Designing a nanobody against a YceI-like protein

An arginine interrupts a greasy run of methionine, leucine and alanine at this site on the lipid/polyisoprenoid-binding YceI-like domain-containing protein from Polyangiaceae. Nearby are a charged helix and a largely hydrophobic loop. Every structure and outcome here is computed, and none has been measured.

Target: MAELNLDPAASRLTLRTRAAGMLARLAHDLELEAKHLRGHARVEGDTWTAELQIPVESLSVAGTLRGERLDPSALSASDRGEIERRVRDEVLRGTQEVKIQASGRTRTRAEVRIVLQGAETRLSAALDTREGPGGALTVSGSCRLSLRDLKIAEIKGPLGAFKIRDDVEVRFDITLRPTST

Starting nanobody: QVQLVESGGGSVQAGGSLRLSCAASGYTSSIFLMGWFRQAPGKEREGVAALIVSTGETYYADSVKGRFTVSLDNAKNTVYLQMNSLKPEDTALYYCAALERRSRSLMSSGEIMYWGQGTQVTVSA

Co-folded model of the target and the binder:
């Protein structure tokens, strides 16, 4: 049994949101980034379990999207701050962290349980797992998350002139390092 | 203070046309967008058509594209909605709306939406 801790400085998680509706062209498609992730994994051969915590206060706007192109400078600091406040206070309704439980019988696929306040959802994600020096593991992949499955209220502008699409693209690149005793 | 007054509603048979008017008073250069919303009985209010005041760029709900045209007469501070090929599902209370951009609190929460009182459109089969 190997025990590993997530390295926050070498781990990244991003979310991409897209707008729809009559005024969608005026709304921003956004990339959000979560930093200061915490996590722990237990590995025995190919079988493993993991827990991940995403501090909601670490969610920040990385920039706007035009197609797949990120523009990190398109929004003012004031605009970014207001979007981040609304994500924390209105969308996530004051939740301090998102909790994720994952497990697998191989290193190439995760069964994932996401818990947000009183809601939970389950999904499967393909993993690209690589061994690094000193027993480190780098785990990357992507998945699509339904806001409805997490009981997140539909995010819309004035009277539905635009809304955020329900499917959110999640991308992750996680580094795990063996614990010292 | 922006005030919006709609007119031109009424009853029409399917396939017919109506033109709605919205006269604005207190209209200022800070108004960014003007448009039309509607609410059918038992449903939420939804966007129909809008335009950007400074550029004239227009936006339409998919359900009305090709049938409805929004326009603005700047000299009269009046926005119009030309509704052609009307269907029974277009029956609703139609509201004029204006969106003001505020400089001090303008972030995504600083915009102000003004509403008219609505004009009824009824389309019979």
């Amino acid at each position: 049994m190997a025990e590993l801790n997530l390295d926050p400085a070498a781990s990244r998680l991003t979310l991409r949101t897209r707008a729809a509706g009559m005024l969608a062209r005026l709304a921003h498609d956004l990339e959000l980034e979560a930093k200061h992730l915490r996590g722990h994994a237990r590995v025995e051969g190919d079988t493993w379990t993991a827990e991940l915590q995403i501090p909601v206060e670490s969610l920040s706007v990385a920039g706007t999207l035009r197609g797949e192109r990120l523009d990190p400078s398109a929004l003012s600091a004031s605009d970014r701050g207001e979007i981040e406040r609304r994500v924390r206070d209105e969308v996530l309704r004051g939740t301090q962290e998102v909790k994720i439980q994952a497990s697998g019988r191989t290193r190439t696929r995760a069964e994932v349980r996401i818990v947000l306040q009183g809601a939970e959802t389950r999904l499967s994600a393909a993993l690209d797992t690589r061994e690094g020096p000193g027993g480190a593991l780098t785990v990357s992949g992507s998945c699509r998350l339904s806001l409805r499955d997490l009981k997140i209220a539909e995010i819309k502008g004035p009277l539905g002139a635009f809304k955020i699409r329900d499917d959110v693209e999640v991308r992750f690149d996680i580094t795990l390092r063996p614990t010292s005793t | 203070q922006v005030q919006l007054v709609e007119s031109g509603g009424g009853s029409v048979q399917a396939g017919g046309s109506l033109r709605l008017s919205c006269a604005a008073s207190g209209y200022t250069s800070s108004i960014f967008l003007m448009g039309w919303f509607r609410q059918a009985p038992g449903k939420e209010r939804e966007g129909v058509a809008a335009l950007i005041v400074s550029t004239g760029e227009t936006y339409y709900a998919d359900s009305v594209k090709g049938r409805f045209t929004v326009s603005l007469d700047n000299a009269k501070n009046t926005v119009y909605l030309q509704m052609n090929s009307l269907k029974p599902e277009d029956t609703a209370l139609y509201y004029c709306a204006a969106l003001e951009r505020r400089s001090r609190s303008l972030m995504s929460s600083g915009e102000i939406m003004y509403w008219g009182q609505g004009t009824q459109v009824t389309v019979s089969a």

Numbering runs sequentially along each chain, not by an antibody scheme. The arginine is the target's R25, initially paired with the binder's E57. Binder Y59 lies against target L23, R25 and L26, while CDR3 reaches helical I83 and loop residue P158. Framework F37 and W115 cover the target's L159. Each variant changes the binder and is compared with the baseline, the best design so far.

1. With F32P, Y59L and S109Q, predicted affinity falls. The variant cannot be placed reliably, so only the old contacts offer clues. Binder F32 and S109 made little contact, whereas Y59 in CDR2 spanned target L23, R25 and L26. Leucine may cover that patch poorly, and proline could also distort CDR1.

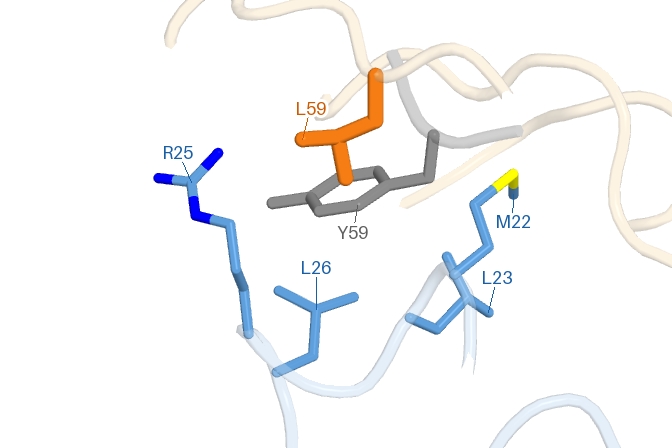
Y59L beside target M22, L23, R25 and L26, with the old side chain gray, the new one orange and target residues blue. Only one of the repeated predictions is pictured each time, with dashes for its possible hydrogen bonds; some don't hold up in repeat predictions, and the text doesn't count them.

2. A50W, E57Q and S108K lower predicted affinity. The binding geometry becomes uncertain. Glutamine removes the charge that paired with the target's R25, tryptophan adds bulk near its M22 and L23, and lysine brings positive charge near its R86. Any of these could be responsible.

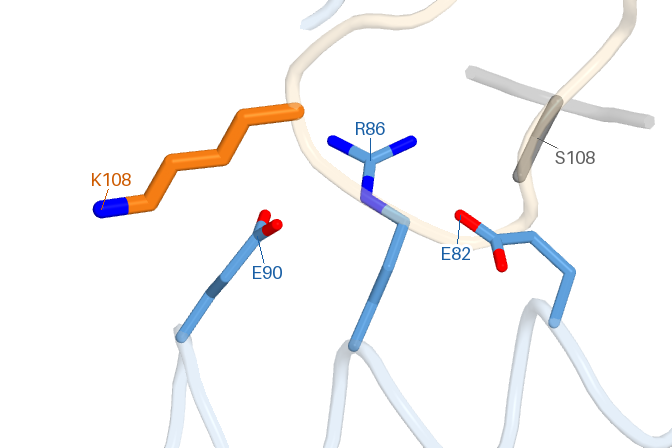
S108K overlaid on the earlier pose, near target E82, R86 and E90.

3. Predicted affinity drops with L33I and E57A. No dependable pose emerges. Alanine cannot form the salt bridge to target R25, and isoleucine, branching closer to the CDR1 backbone, may fit target L23 less well than leucine.

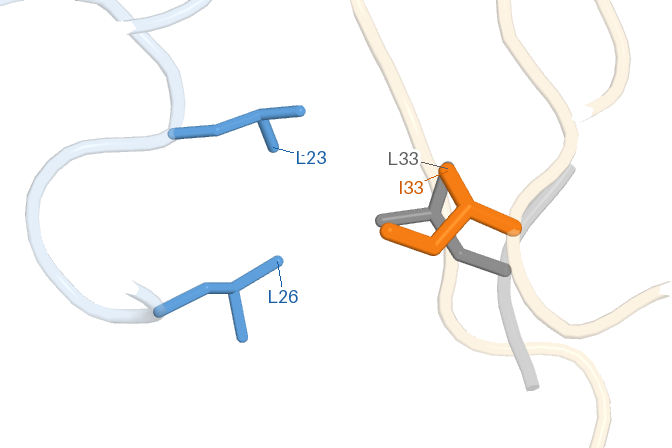
L33I with target L23 and L26.

4. The CDR2 pair A50L and T58Y reduces predicted affinity. The original residues only grazed the target, A50 at M22 and L23, and T58 at R25. Both replacements are larger, so crowding is plausible, though the new arrangement is too uncertain to confirm it.

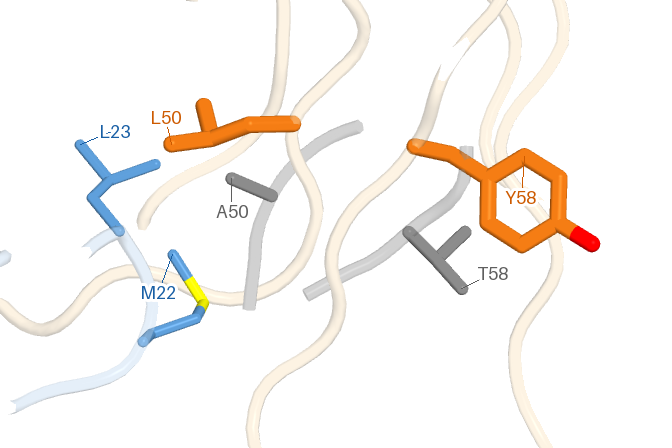
A50L and T58Y near target M22 and L23.

5. M107L and S109E, in CDR3, leave predicted affinity about level. Leucine gives up methionine's contact with target I83 and just brushes F162. The glutamate forms salt bridges with target R85 and R86 but also approaches the negatively charged E90, so gains and losses may cancel.

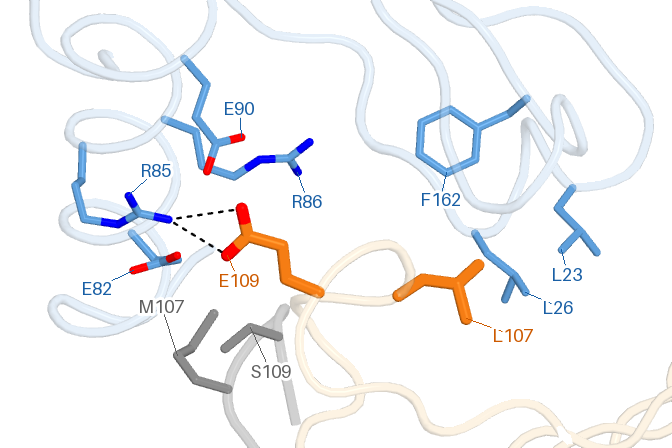
M107L and S109E near target R85, R86, E90 and F162, with the old binder overlaid on the new pose.

6. After M107Q and S109K, predicted affinity is essentially unchanged. Glutamine trades target I83 for A27, H28 and F162, hydrogen bonds to the H28 backbone, and uses its own backbone to bond with R86. The lysine hardly engages, while binder F32 gains target L26. Position 107 apparently accepts a polar side chain.

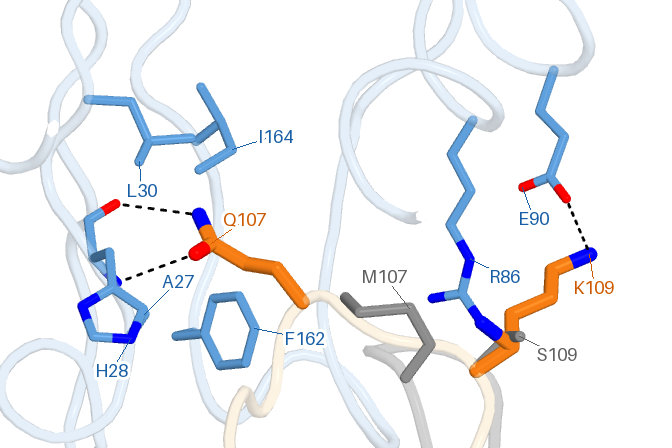
M107Q and S109K near target A27, H28, R86 and F162, with the old binder overlaid on the new pose.

7. F32Y, T58N and Y59R bring predicted affinity down. The complex is poorly defined. Of the three original residues, only Y59 was well engaged, and arginine there would put positive charge beside the target's R25 and offer its leucines a poorer surface.

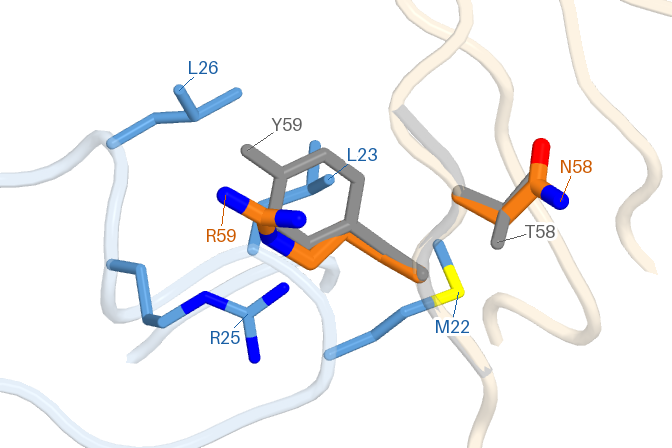
Y59R and T58N overlaid on the earlier pose, near target L23, R25 and L26.

8. Predicted affinity holds steady with M107L, S108T and G110S. Binder L107 rests on target F162 instead of I83, T108 leans on E82, and both make backbone hydrogen bonds to R86. Binder S110 finds no lasting partner, and F32 again reaches target L26. The added contacts bring no clear benefit.

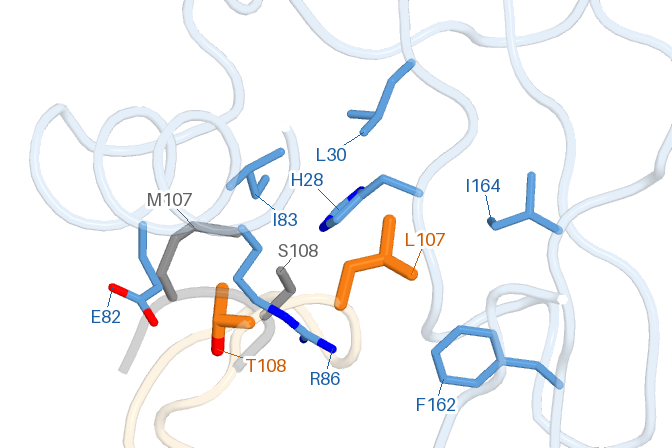
M107L and S108T near target E82, I83, R86 and F162, with the old binder overlaid on the new pose.

9. L33K, I52L and Y59F send predicted affinity sharply lower. No trustworthy placement remains. Lysine puts a charge where leucine met the target's hydrophobic L23, a likely penalty. Position 52 only skimmed target L26, and phenylalanine keeps the ring at 59, but neither milder change can be judged separately.

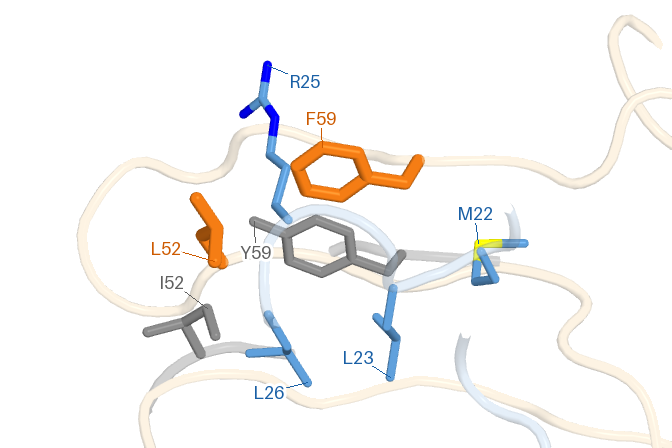
Y59F and I52L beside target L23, R25 and L26.

10. For M107K, S108E and S109V, predicted affinity declines. The pose is unresolved. Lysine replaces the methionine on target I83, close to positive R86, and glutamate arrives near negative E82. Both charges may meet repulsion from this helix.

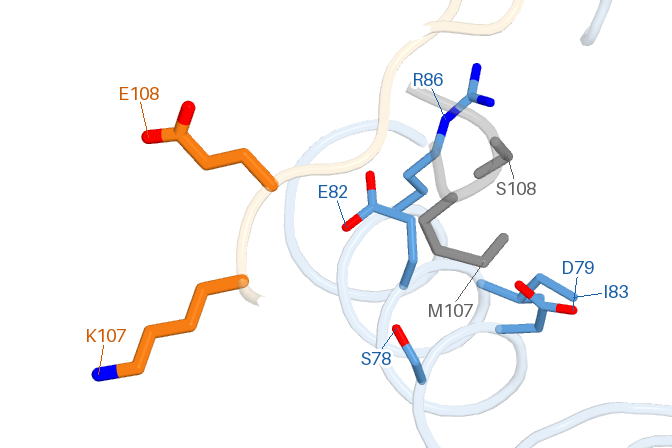
M107K and S108E overlaid on the earlier pose, near target E82, I83 and R86.

11. With M107E, S108T and M113T, predicted affinity rises, and this variant becomes the baseline. Binder E107 keeps target I83, adds A27 and H28, and hydrogen bonds to both the side chain and backbone of H28, while its own backbone bonds to R86. Binder T108 settles against target E82, T113 meets L159 where methionine met P158, and F37 gains M22. Glutamate's reach and hydrogen-bond acceptors seem to suit this spot, but the credit belongs to the three changes together.

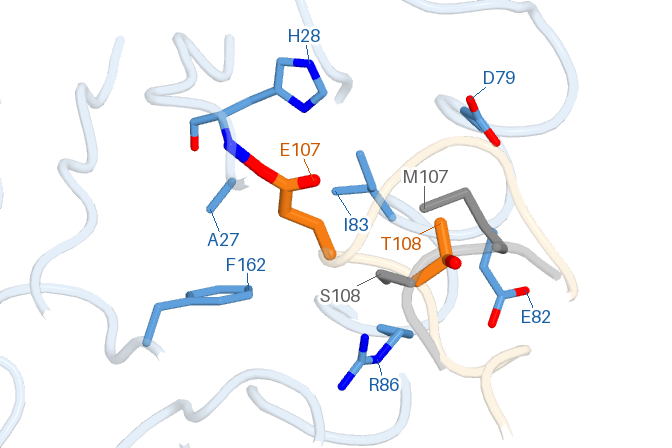
M107E and S108T near target A27, H28, E82, I83 and R86, with the old binder overlaid on the new pose.

12. E57Q and Y59A cause a steep fall in predicted affinity. The binder has no convincing placement. Together they remove the charge facing target R25 and the ring covering L23, R25 and L26, probably stripping CDR2 of much of its grip.

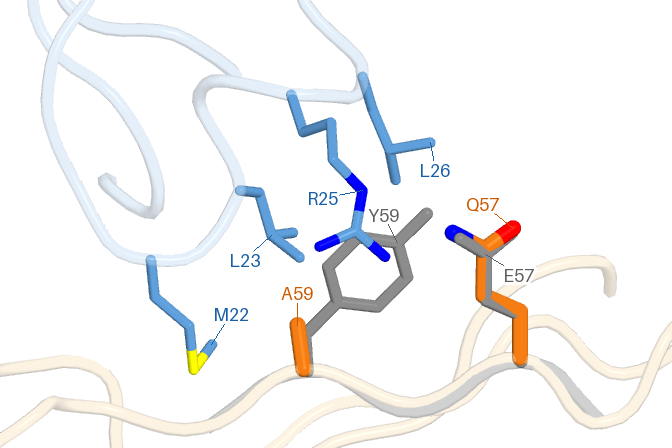
Y59A and E57Q overlaid on the earlier pose, near target L23, R25 and L26.

13. Predicted affinity plunges with Y59N and L99V. The new contacts cannot be established. Small, polar asparagine seems a poor cover for the target's L23 and L26, and valine in CDR3 may fall short of its P158, so two separate patches could suffer.

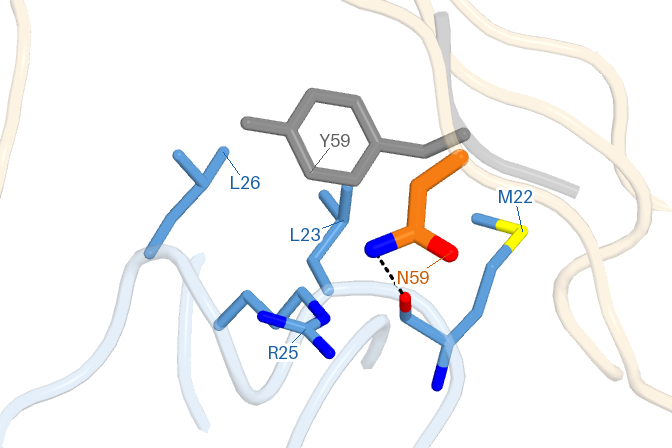
Y59N beside target L23, R25 and L26.

14. E107S and S109P make little difference to predicted affinity. Serine retains only the backbone bond to target R86, and proline loses the hydrogen bond that S109 made to target E82. The contacts do not explain why this costs so little, but it suggests that glutamate's bonds to H28 are dispensable.

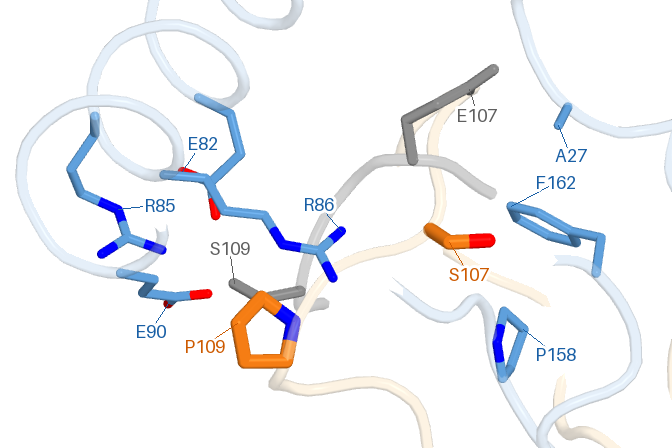
E107S and S109P near target A27, E82, R85 and R86.

15. V53T and E111H raise predicted affinity greatly, and both enter the baseline. Position 53 in CDR2 has no persistent target contact before or after, and histidine lies against target P158 as glutamate did. Elsewhere, binder S105 gains packing and a hydrogen bond with target D79. A ring may suit the proline better, or losing a charge may let CDR3 settle, but neither change is tested alone.

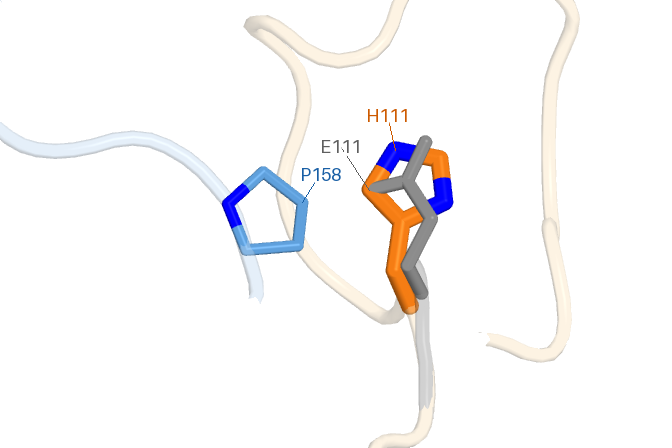
E111H against target P158.

16. I52G, L106M and T108D cut predicted affinity heavily. The geometry is no longer dependable. Glycine removes the side chain that by now rests on target L26, and methionine replaces a leucine touching P158 and F162. Aspartate puts negative charge where threonine lay against the target's acidic D79 and E82, which probably repel it.

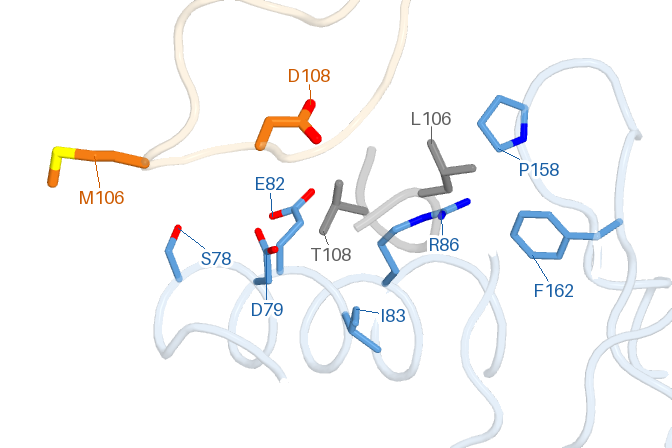
T108D and L106M overlaid on the earlier pose, near target D79, E82, P158 and F162.

17. With S105F and E107D, predicted affinity falls. Phenylalanine meets target H28 but abandons serine's hydrogen bonds to D79. The shorter aspartate keeps its H28 bonds and touches F162, yet loses A27, I83 and R86. Binder L99 gains target L159, while F32 loses L26. A looser hold on the target's helix is a reasonable explanation.

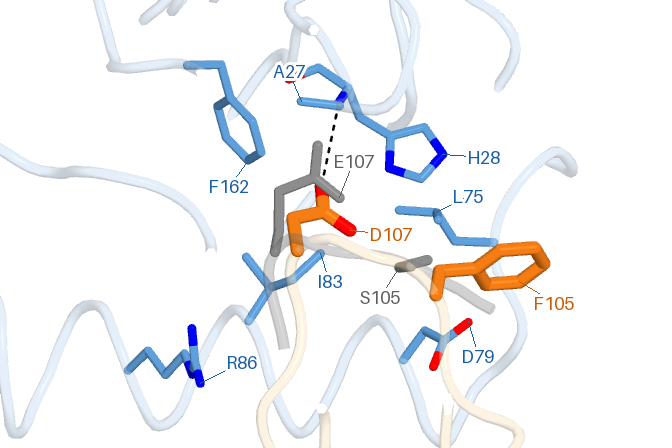
E107D and S105F near target H28, D79, I83, R86 and F162.

The best design is variant 15, carrying V53T, M107E, S108T, E111H and M113T. Its predicted affinity is far above that of the start, although confidence in the modelled interface is only moderate.

Final nanobody: QVQLVESGGGSVQAGGSLRLSCAASGYTSSIFLMGWFRQAPGKEREGVAALITSTGETYYADSVKGRFTVSLDNAKNTVYLQMNSLKPEDTALYYCAALERRSRSLETSGHITYWGQGTQVTVSA

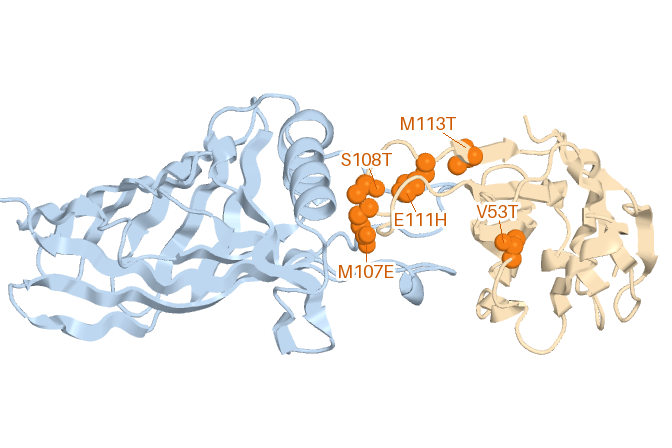
The final complex, with the target pale blue, the binder pale orange and side chains that differ from the start as orange spheres.

The predictions favor hydrophobic cover for the target's L23 and L26, supplied by binder F32, L33, I52 and Y59. Every variant replacing Y59 fares worse, though always alongside other changes. The same holds for E57, even though its salt bridge to R25 is not among the final contacts.

The target's loop from P158 to F162 is met mostly by nonpolar or ring side chains at binder F37, A97, L99, L106, H111 and W115, with T113 alongside. Framework E44 pairs with target K156, despite the like charge of E154 nearby.

Against the helix carrying target D79 and E82, the predictions favor small hydroxyl side chains at binder 105 and 108. Glutamate at 107 bridges target H28 and I83, although both 107 and 109 tolerate several alternatives. The changes to avoid, judging from combined variants, are a charge at 33 or 108, extra bulk at 50 or 105, and shorter side chains at 52 or 99.